Engineer: The target is a virion structural protein.

Target sequence: MPRGLSPREFAIDLRRFGEVTREQATVIFQKIVLDLDTAIVLGTPVDTGRARGNWFPTVGTPSSQRNDEAKDKSGSKAINAATALSTSLELGEVAWFTNNLPYILPLENGHSGQAPEGMVDINLNAVADQYGGRIVR

Starting binder: QIKINAWLIIFKLLEKNASKNFTKKEKEEIKKKFKESLKKGKELIKKLKKEGKSVSQINIALQEFFQEEAKKIADEFEKFLDQ

Backbone model:
Amino acid sequence: MPRGLSPREFAIDLRRFGEVTREQATVIFQKIVLDLDTAIVLGTPVDTGRARGNWFPTVGTPSSQRNDEAKDKSGSKAINAATALSTSLELGEVAWFTNNLPYILPLENGHSGQAPEGMVDINLNAVADQYGGRIVR
Amino acid sequence: QIKINAWLIIFKLLEKNASKNFTKKEKEEIKKKFKESLKKGKELIKKLKKEGKSVSQINIALQEFFQEEAKKIADEFEKFLDQ
Repeated sequence: MPRGLSPREFAIDLRRFGEVTREQATVIFQKIVLDLDTAIVLGTPVDTGRARGNWFPTVGTPSSQRNDEAKDKSGSKAINAATALSTSLELGEVAWFTNNLPYILPLENGHSGQAPEGMVDINLNAVADQYGGRIVR
Repeated sequence: QIKINAWLIIFKLLEKNASKNFTKKEKEEIKKKFKESLKKGKELIKKLKKEGKSVSQINIALQEFFQEEAKKIADEFEKFLDQ
């Protein structure tokens, strides 16, 4: 089946999104946040795991944390933290995913060959493409 | 630093999905509608912050706003398609 919607199918799906319950919209939001945060961590270049280990999820206010001793090569600790945040997240809350390492912006700009296009903007687009089908099911 | 506001992200993803199987004219119309709604949502956040509203109050208002905008855009886009 085609993964994209026709214009009329999209209008129907968009109307349904406007009519979903608060609980349904919350689950959709939580899943999007988790998928985005996961993709960012896994897209972050790995050497010692310090960059991956410095992704800190918070609600409302960005994290000021910086842990120079972090070693999260697999990204599992950061992803577990993102999972815990996403499952408690309510509609309308602002989710922050913060990395305060001084070299995180150069990494986003492709200074590592592991991520020549970075890890944030490219994965925002990839997650958006993942939801290129119906958002409401 | 990445700031994720649930409703702005959801609405942005809806906008991106709208363009996949559309004609150029359909893409332009729907993107225009979403862009206008996103701008209004950002203005609503600024207004409510200036009024001293809590995060919870702002979140409820944004939910109601974007769900109503979704229905409005769906109706307007269907009318556009019927022309």

Analyst: All the structures and binding outcomes here are computed, not measured.

Engineer: What do the binder mutations I4E and A70D do?

Analyst: The modelled interface deteriorates, so the starting design stays as the reference. In the binder's strand, I4 packs against target L36 and pairs backbones with target A95, while A70 in helix 3 touches target L14. The variant cannot be placed reliably, plausibly because both mutations bring charge to nonpolar surfaces.

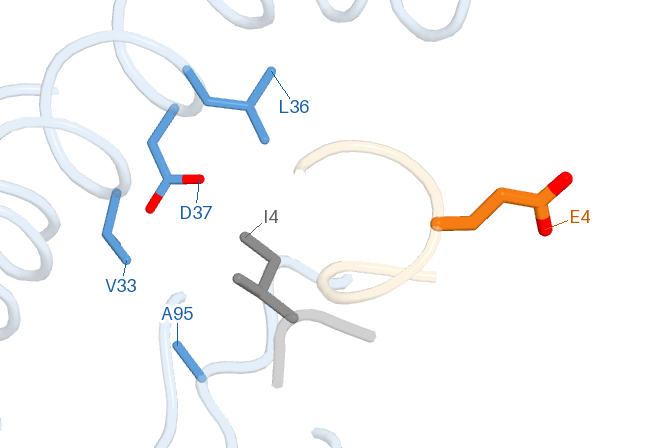
I4E laid onto the earlier pose near target V33, L36 and A95, with the old side chain gray, the new one orange and target residues blue. These views use one predicted model apiece and draw its polar contacts as dashes; the discussion ignores those that don't recur across predictions.

Engineer: What about K3N with Q63M?

Analyst: This is a better predicted binder and becomes the reference. In helix 3, M63 gives up glutamine's hydrogen bond to target R22 but stays against target L91, which may prefer a nonpolar neighbor. In the strand, N3 keeps target W96 and loses V94. Neither mutation can be credited alone.

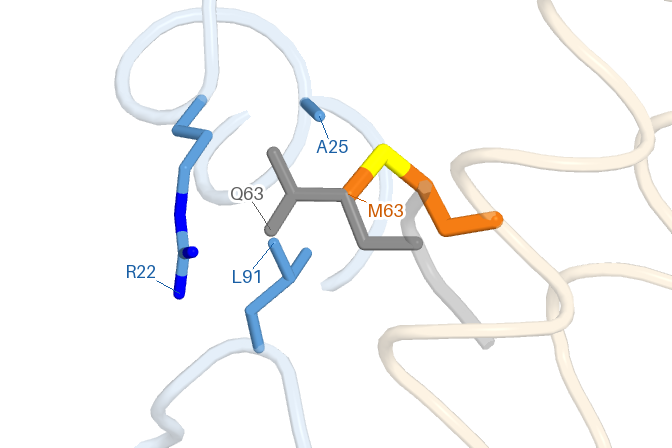
Q63M beside target R22, A25 and L91.

Engineer: And N5T with L13F?

Analyst: Predicted binding is essentially unchanged, and neither is kept. Binder position 5, in a loop, has no lasting target contact either way. In helix 1, F13 retains leucine's contact with target A128 and adds D129, to no evident benefit.

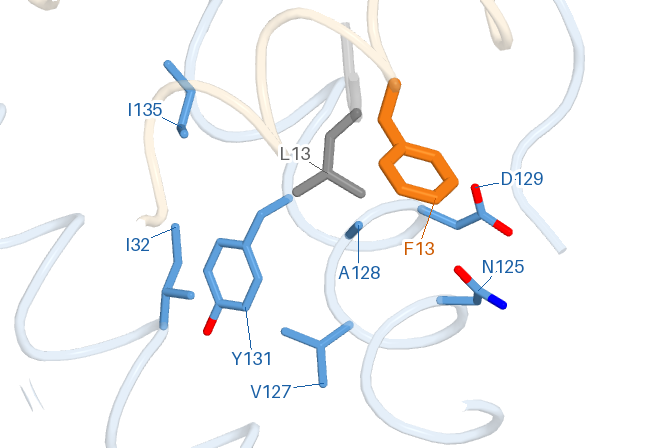
L13F with target I32, A128, D129 and Y131.

Engineer: How do I2Y and A74K fare?

Analyst: The calculation strongly disfavors them. The strand's I2 lies against target I40 and V120, and A74 in helix 3 against target A11, L14 and R15. Larger side chains may crowd these sites, but the variant has no dependable pose to confirm that.

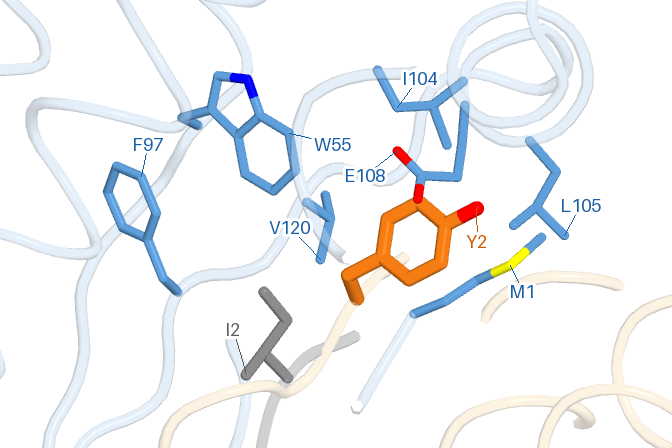
I2Y with target W55, F97 and V120.

Engineer: What happens with N3K, L14Q and I45K?

Analyst: The modelled interaction gets stronger, and all three carry forward. The restored K3 regains target V94. In helix 1, binder position 14 trades packing against target F17 and I135 for contact with target L14 and a hydrogen bond to the target's G132 backbone, which may compensate for its new polarity. Position 45 in helix 2 makes no consistent target contact before or after.

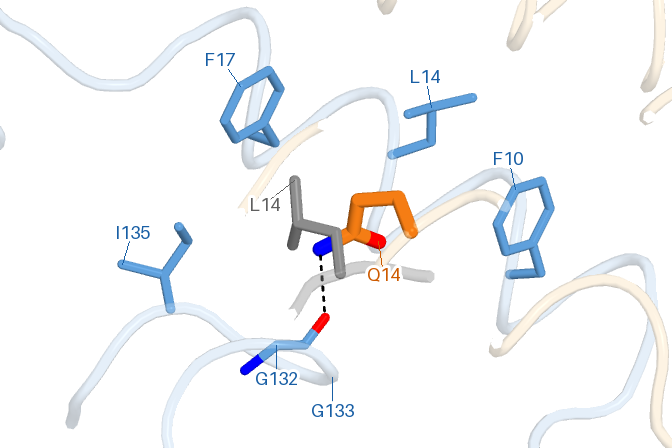
Binder L14Q among target L14, F17, G132 and I135.

Engineer: Suppose N5T is paired with I4L?

Analyst: The modelled interface improves, giving a new reference. Binder L4 keeps target V33, L36 and the backbone bond to A95, and now packs against A95 too. Binder T5 reaches target V94, which asparagine does not. Since threonine finds no partner in its earlier round, this contact may depend on its neighbors.

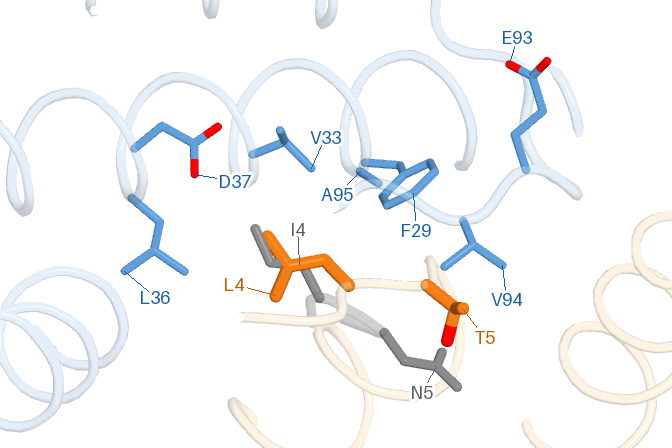
I4L and N5T near target V33, L36, V94 and A95.

Engineer: What comes of I9L and L81K?

Analyst: The variant is predicted to bind much more weakly. In helix 1, L9 touches target F29 and I32 just as isoleucine does. At the end of helix 3, however, K81 loses leucine's packing against target P7 and R8 and its backbone hydrogen bond to R8. That loss seems the likelier cause.

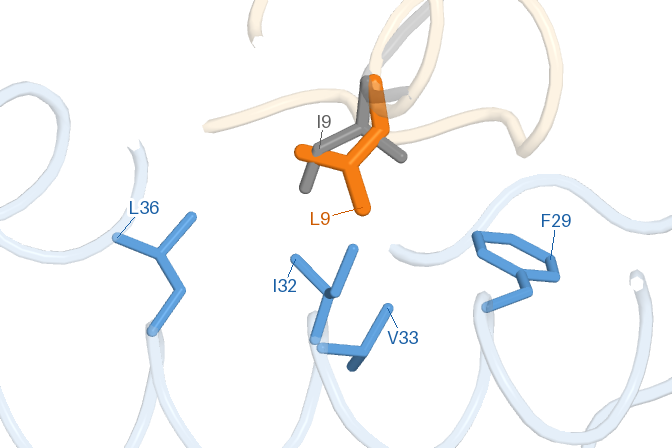
I9L beside target F29, I32, V33 and L36.

Engineer: How about L13F together with A70Y?

Analyst: The calculation favors this pair, and both join the reference. Binder F13 extends beyond leucine's partners, target I32 and A128, to L124, V127 and Y131. Binder Y70 sets a ring against target L14 and F17, where alanine offers only a methyl. Fuller hydrophobic packing may explain the gain, though the earlier neutral round with L13F suggests that Y70 or the changed background matters.

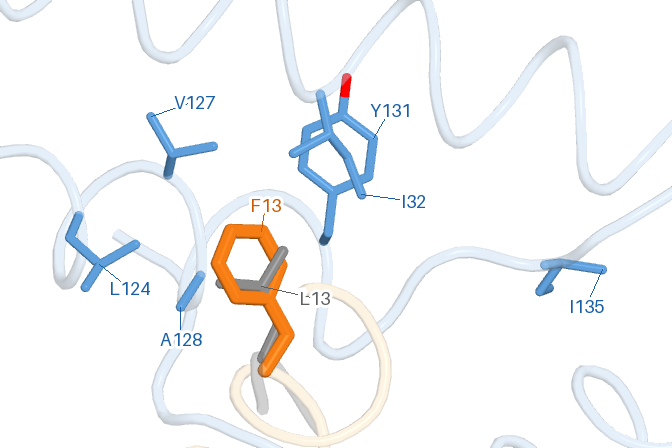
L13F among target I32, L124, V127, A128 and Y131.

Engineer: And T5S with I10V?

Analyst: That makes a poorer predicted binder. Binder S5 lets go of target V94 and only grazes F29 and E93, while V10 in helix 1 still meets target F17. Each mutation removes a carbon, so thinner packing is a reasonable guess.

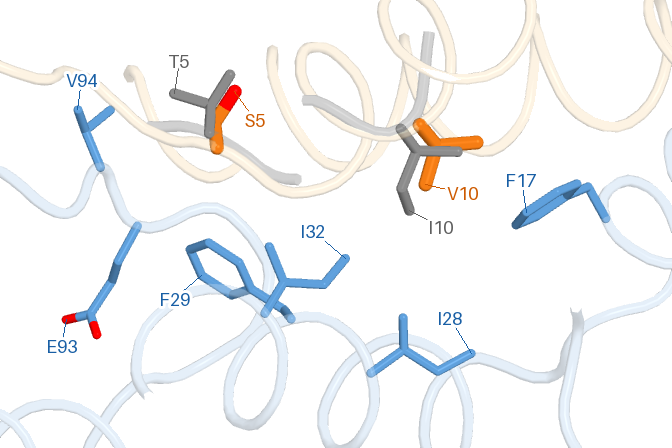
T5S and I10V with target F17, F29, E93 and V94.

Engineer: What is the effect of Q1L and F13Y?

Analyst: The modelled interaction gets weaker. At the binder's N-terminus, L1 retains target P62, W96 and T98. Binder Y13 leaves the patch around target I32, V127 and Y131 and touches only G132, perhaps because its hydroxyl is costly to bury there.

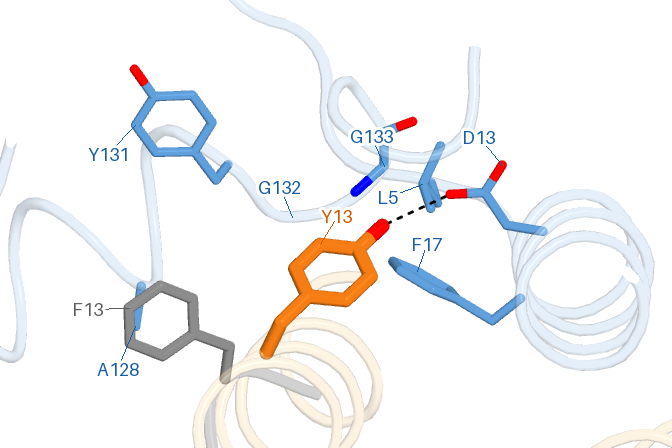
F13Y near target A128, Y131 and G132.

Engineer: What about L4I, T5N and A74S?

Analyst: The modelled interface deteriorates sharply. Binder I4 preserves the strand pairing, but N5 loses target V94. Binder S74 stays against target R15 and swaps packing on target A11 for a hydrogen bond to its backbone. Elsewhere, binder F13 loses target I32 and L124. Undoing an earlier favorable pair and adding a hydroxyl in close quarters could both contribute.

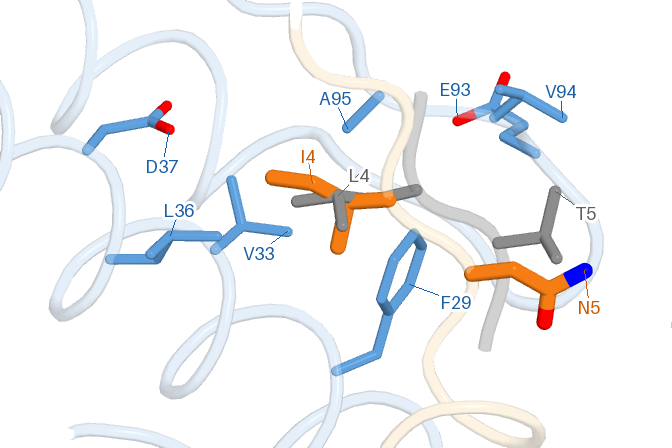
L4I and T5N beside target V33, L36, V94 and A95.

Engineer: How does a round with I2N and T5L go?

Analyst: It yields a far poorer predicted binder. Binder I2 contacts target W55, F97 and V120, whereas N2 keeps only V120 and loses the backbone bond to F97. The neighboring Q1 loses its packing too, while L5 still touches target V94. A polar side chain at this hydrophobic site seems to loosen the strand's tip.

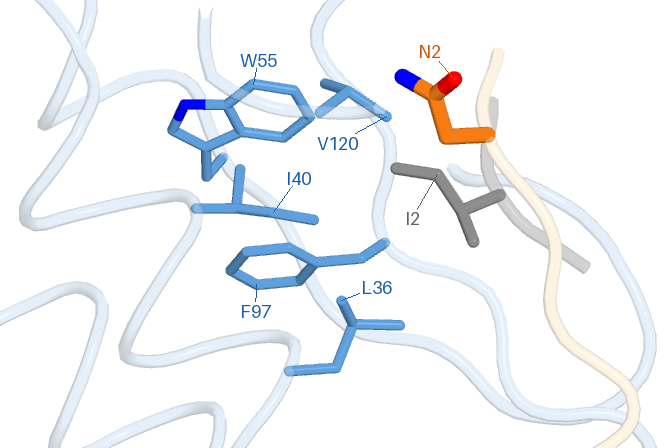
I2N with target I40, W55, F97 and V120.

Engineer: And K16F with A74L?

Analyst: These are heavily disfavored by the calculation. In helix 1, F16 keeps target N125 and adds A128 and D129. Binder L74 retains target A11 and R15, but L81, farther along the same helix, loses its backbone bond to target R8. Leucine may hold the helices apart, although the contacts do not establish this.

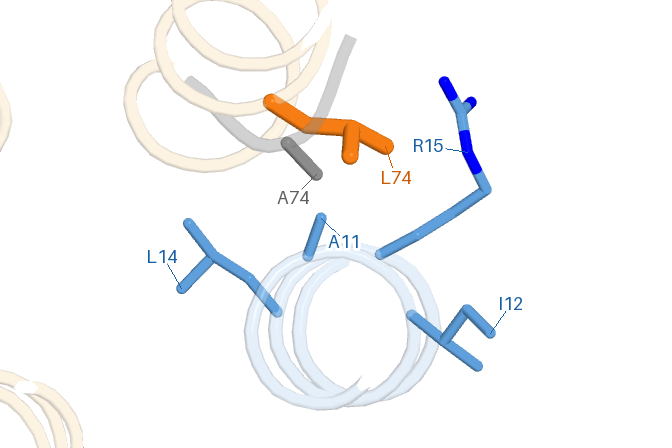
A74L beside target A11, I12, L14 and R15.

Engineer: What do K16Y and Y70I give?

Analyst: The design is predicted to bind more weakly. Binder Y16 adds packing against target A128 and D129, plus a hydrogen bond to D129. Binder I70 keeps target L14 and F17. The contacts alone don't explain the decline, but a branched side chain may cover that surface less well than a ring.

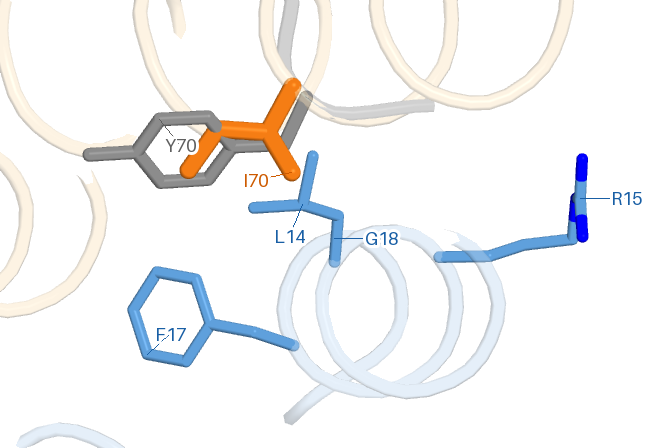
Y70I near target L14, F17 and G18.

Engineer: What happens with F22K and E26L?

Analyst: The modelled interaction becomes much weaker. F22, in the loop after binder helix 1, rests against target P7 and F10, whereas K22 meets only target G4. L26 in helix 2 maintains glutamate's contact with target P7. Losing the aromatic packing against proline and phenylalanine is the more probable cause.

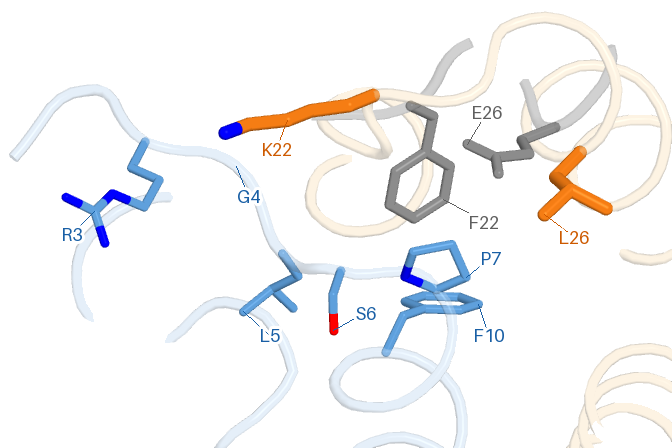
F22K and E26L with target G4, P7 and F10.

Engineer: How about F13K and E78R?

Analyst: The modelled interface deteriorates. Binder K13 abandons the hydrophobic patch for target D129. In helix 3, R78 loses glutamate's salt bridge to target R15 and merely brushes R8 and A11. Either could hurt, since one removes nonpolar packing and the other puts positive charge near target arginines.

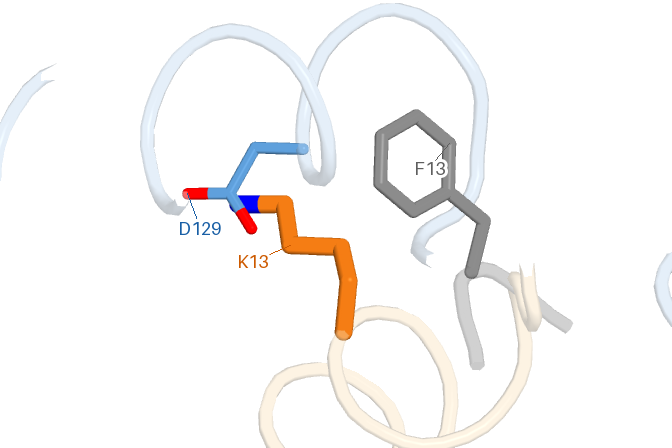
F13K near target D129, with the old binder laid onto the new pose.

Engineer: And I2L with N17S?

Analyst: This variant is predicted to bind more tightly and becomes the reference. Binder L2 keeps the backbone bond to target F97 but loses packing against W55, F97 and V120. In helix 1, S17 loses a hydrogen bond to the target's A128 backbone and only skims F10, G132 and G133. Those losses don't explain the gain, though binder I9 and F13 both newly reach target L36, so helix 1 may sit better.

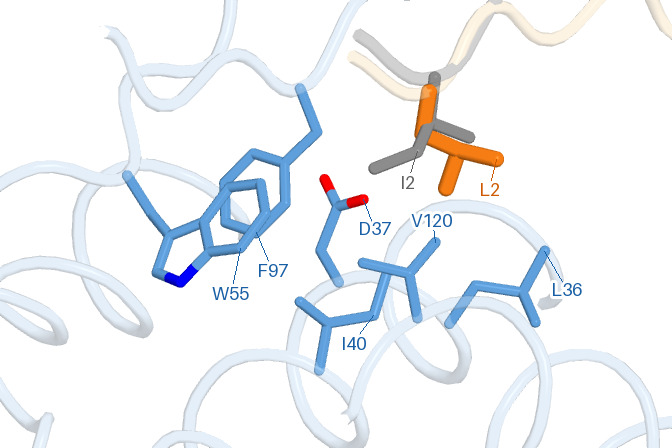
I2L among target L36, W55, F97 and V120.

Engineer: What follows from I60S and Y70V?

Analyst: The result is a much poorer predicted binder. In helix 3, S60 exchanges packing against target G92 for a hydrogen bond to target R22. Nearby, binder S56 loses its contact with G92 and N59 its hydrogen bond there. Binder V70 still touches target L14 and F17, with less surface to offer. Helix 3 may be less well supported at both sites.

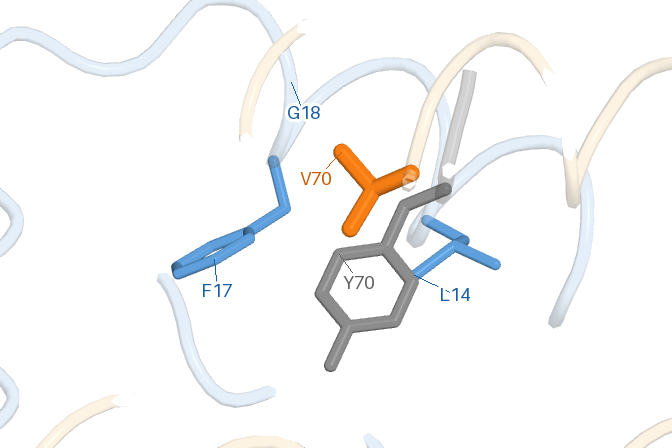
Y70V beside target L14, F17 and G18.

Engineer: What about F13Y with E64V?

Analyst: The calculation strongly disfavors the pair. Binder Y13 hydrogen-bonds to the target backbone at Y131, G132 and R134, but loses target I32, L36 and V127. In helix 3, V64 forfeits glutamate's salt bridge to target R22. The new bonds apparently fail to repay these losses.

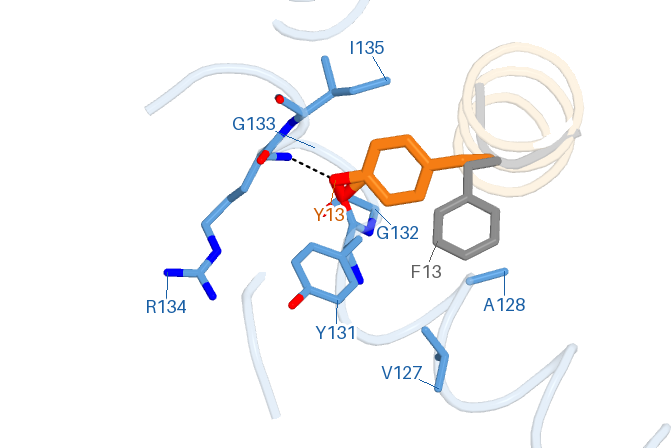
F13Y with target Y131, G132, R134 and I135.

Engineer: Which design comes out best overall?

Analyst: The one carrying I2L, I4L, N5T, L13F, L14Q, N17S, I45K, Q63M and A70Y. It is a far better predicted binder than the start, with a confidently modelled interface.

Its sequence: QLKLTAWLIIFKFQEKSASKNFTKKEKEEIKKKFKESLKKGKELKKKLKKEGKSVSQINIALMEFFQEEYKKIADEFEKFLDQ

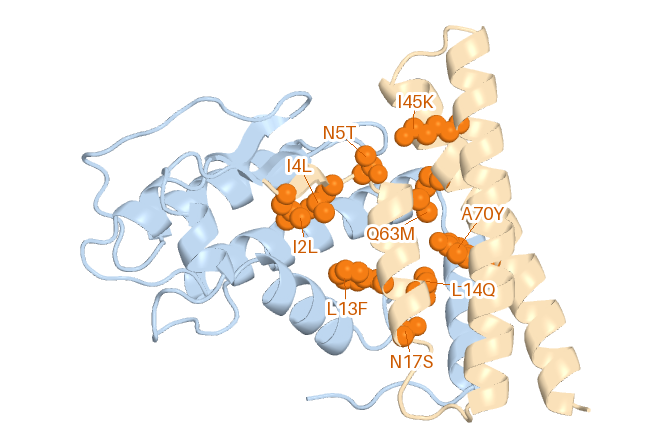
The whole final complex, with the target pale blue, the binder pale orange and side chains that differ from the start as orange spheres.

Engineer: So what does this target want from a binder?

Analyst: The predictions favor broad hydrophobic packing supported by strand pairing and salt bridges. Because the mutations come in groups, preferences at single positions are inferences.

The favored binder strand pairs with target F97 and A95, with leucines at positions 2 and 4 and a following T5 against target V94. In helix 1, I9, I10 and F13 cover the target's nonpolar surface around F17, I32, L36 and V127. Binder F22 and L81 supply large hydrophobic groups around target P7. Helix 3 does best with nonpolar I60 and M63 near target G92 and L91, aromatic Y70 over target L14 and F17, and a small alanine at 74. Its acidic E64, D75, E78 and D82 complement target R22, R15 and R8.

On the binder, the predictions argue against charge at 4, 13, 22, 70 or 81, asparagine or tyrosine at 2, tyrosine at 13, isoleucine or valine in place of Y70, anything larger than alanine at 74, and removing the acids at 64 or 78. They also suggest that a new hydrogen bond seldom makes up for lost hydrophobic packing on this surface.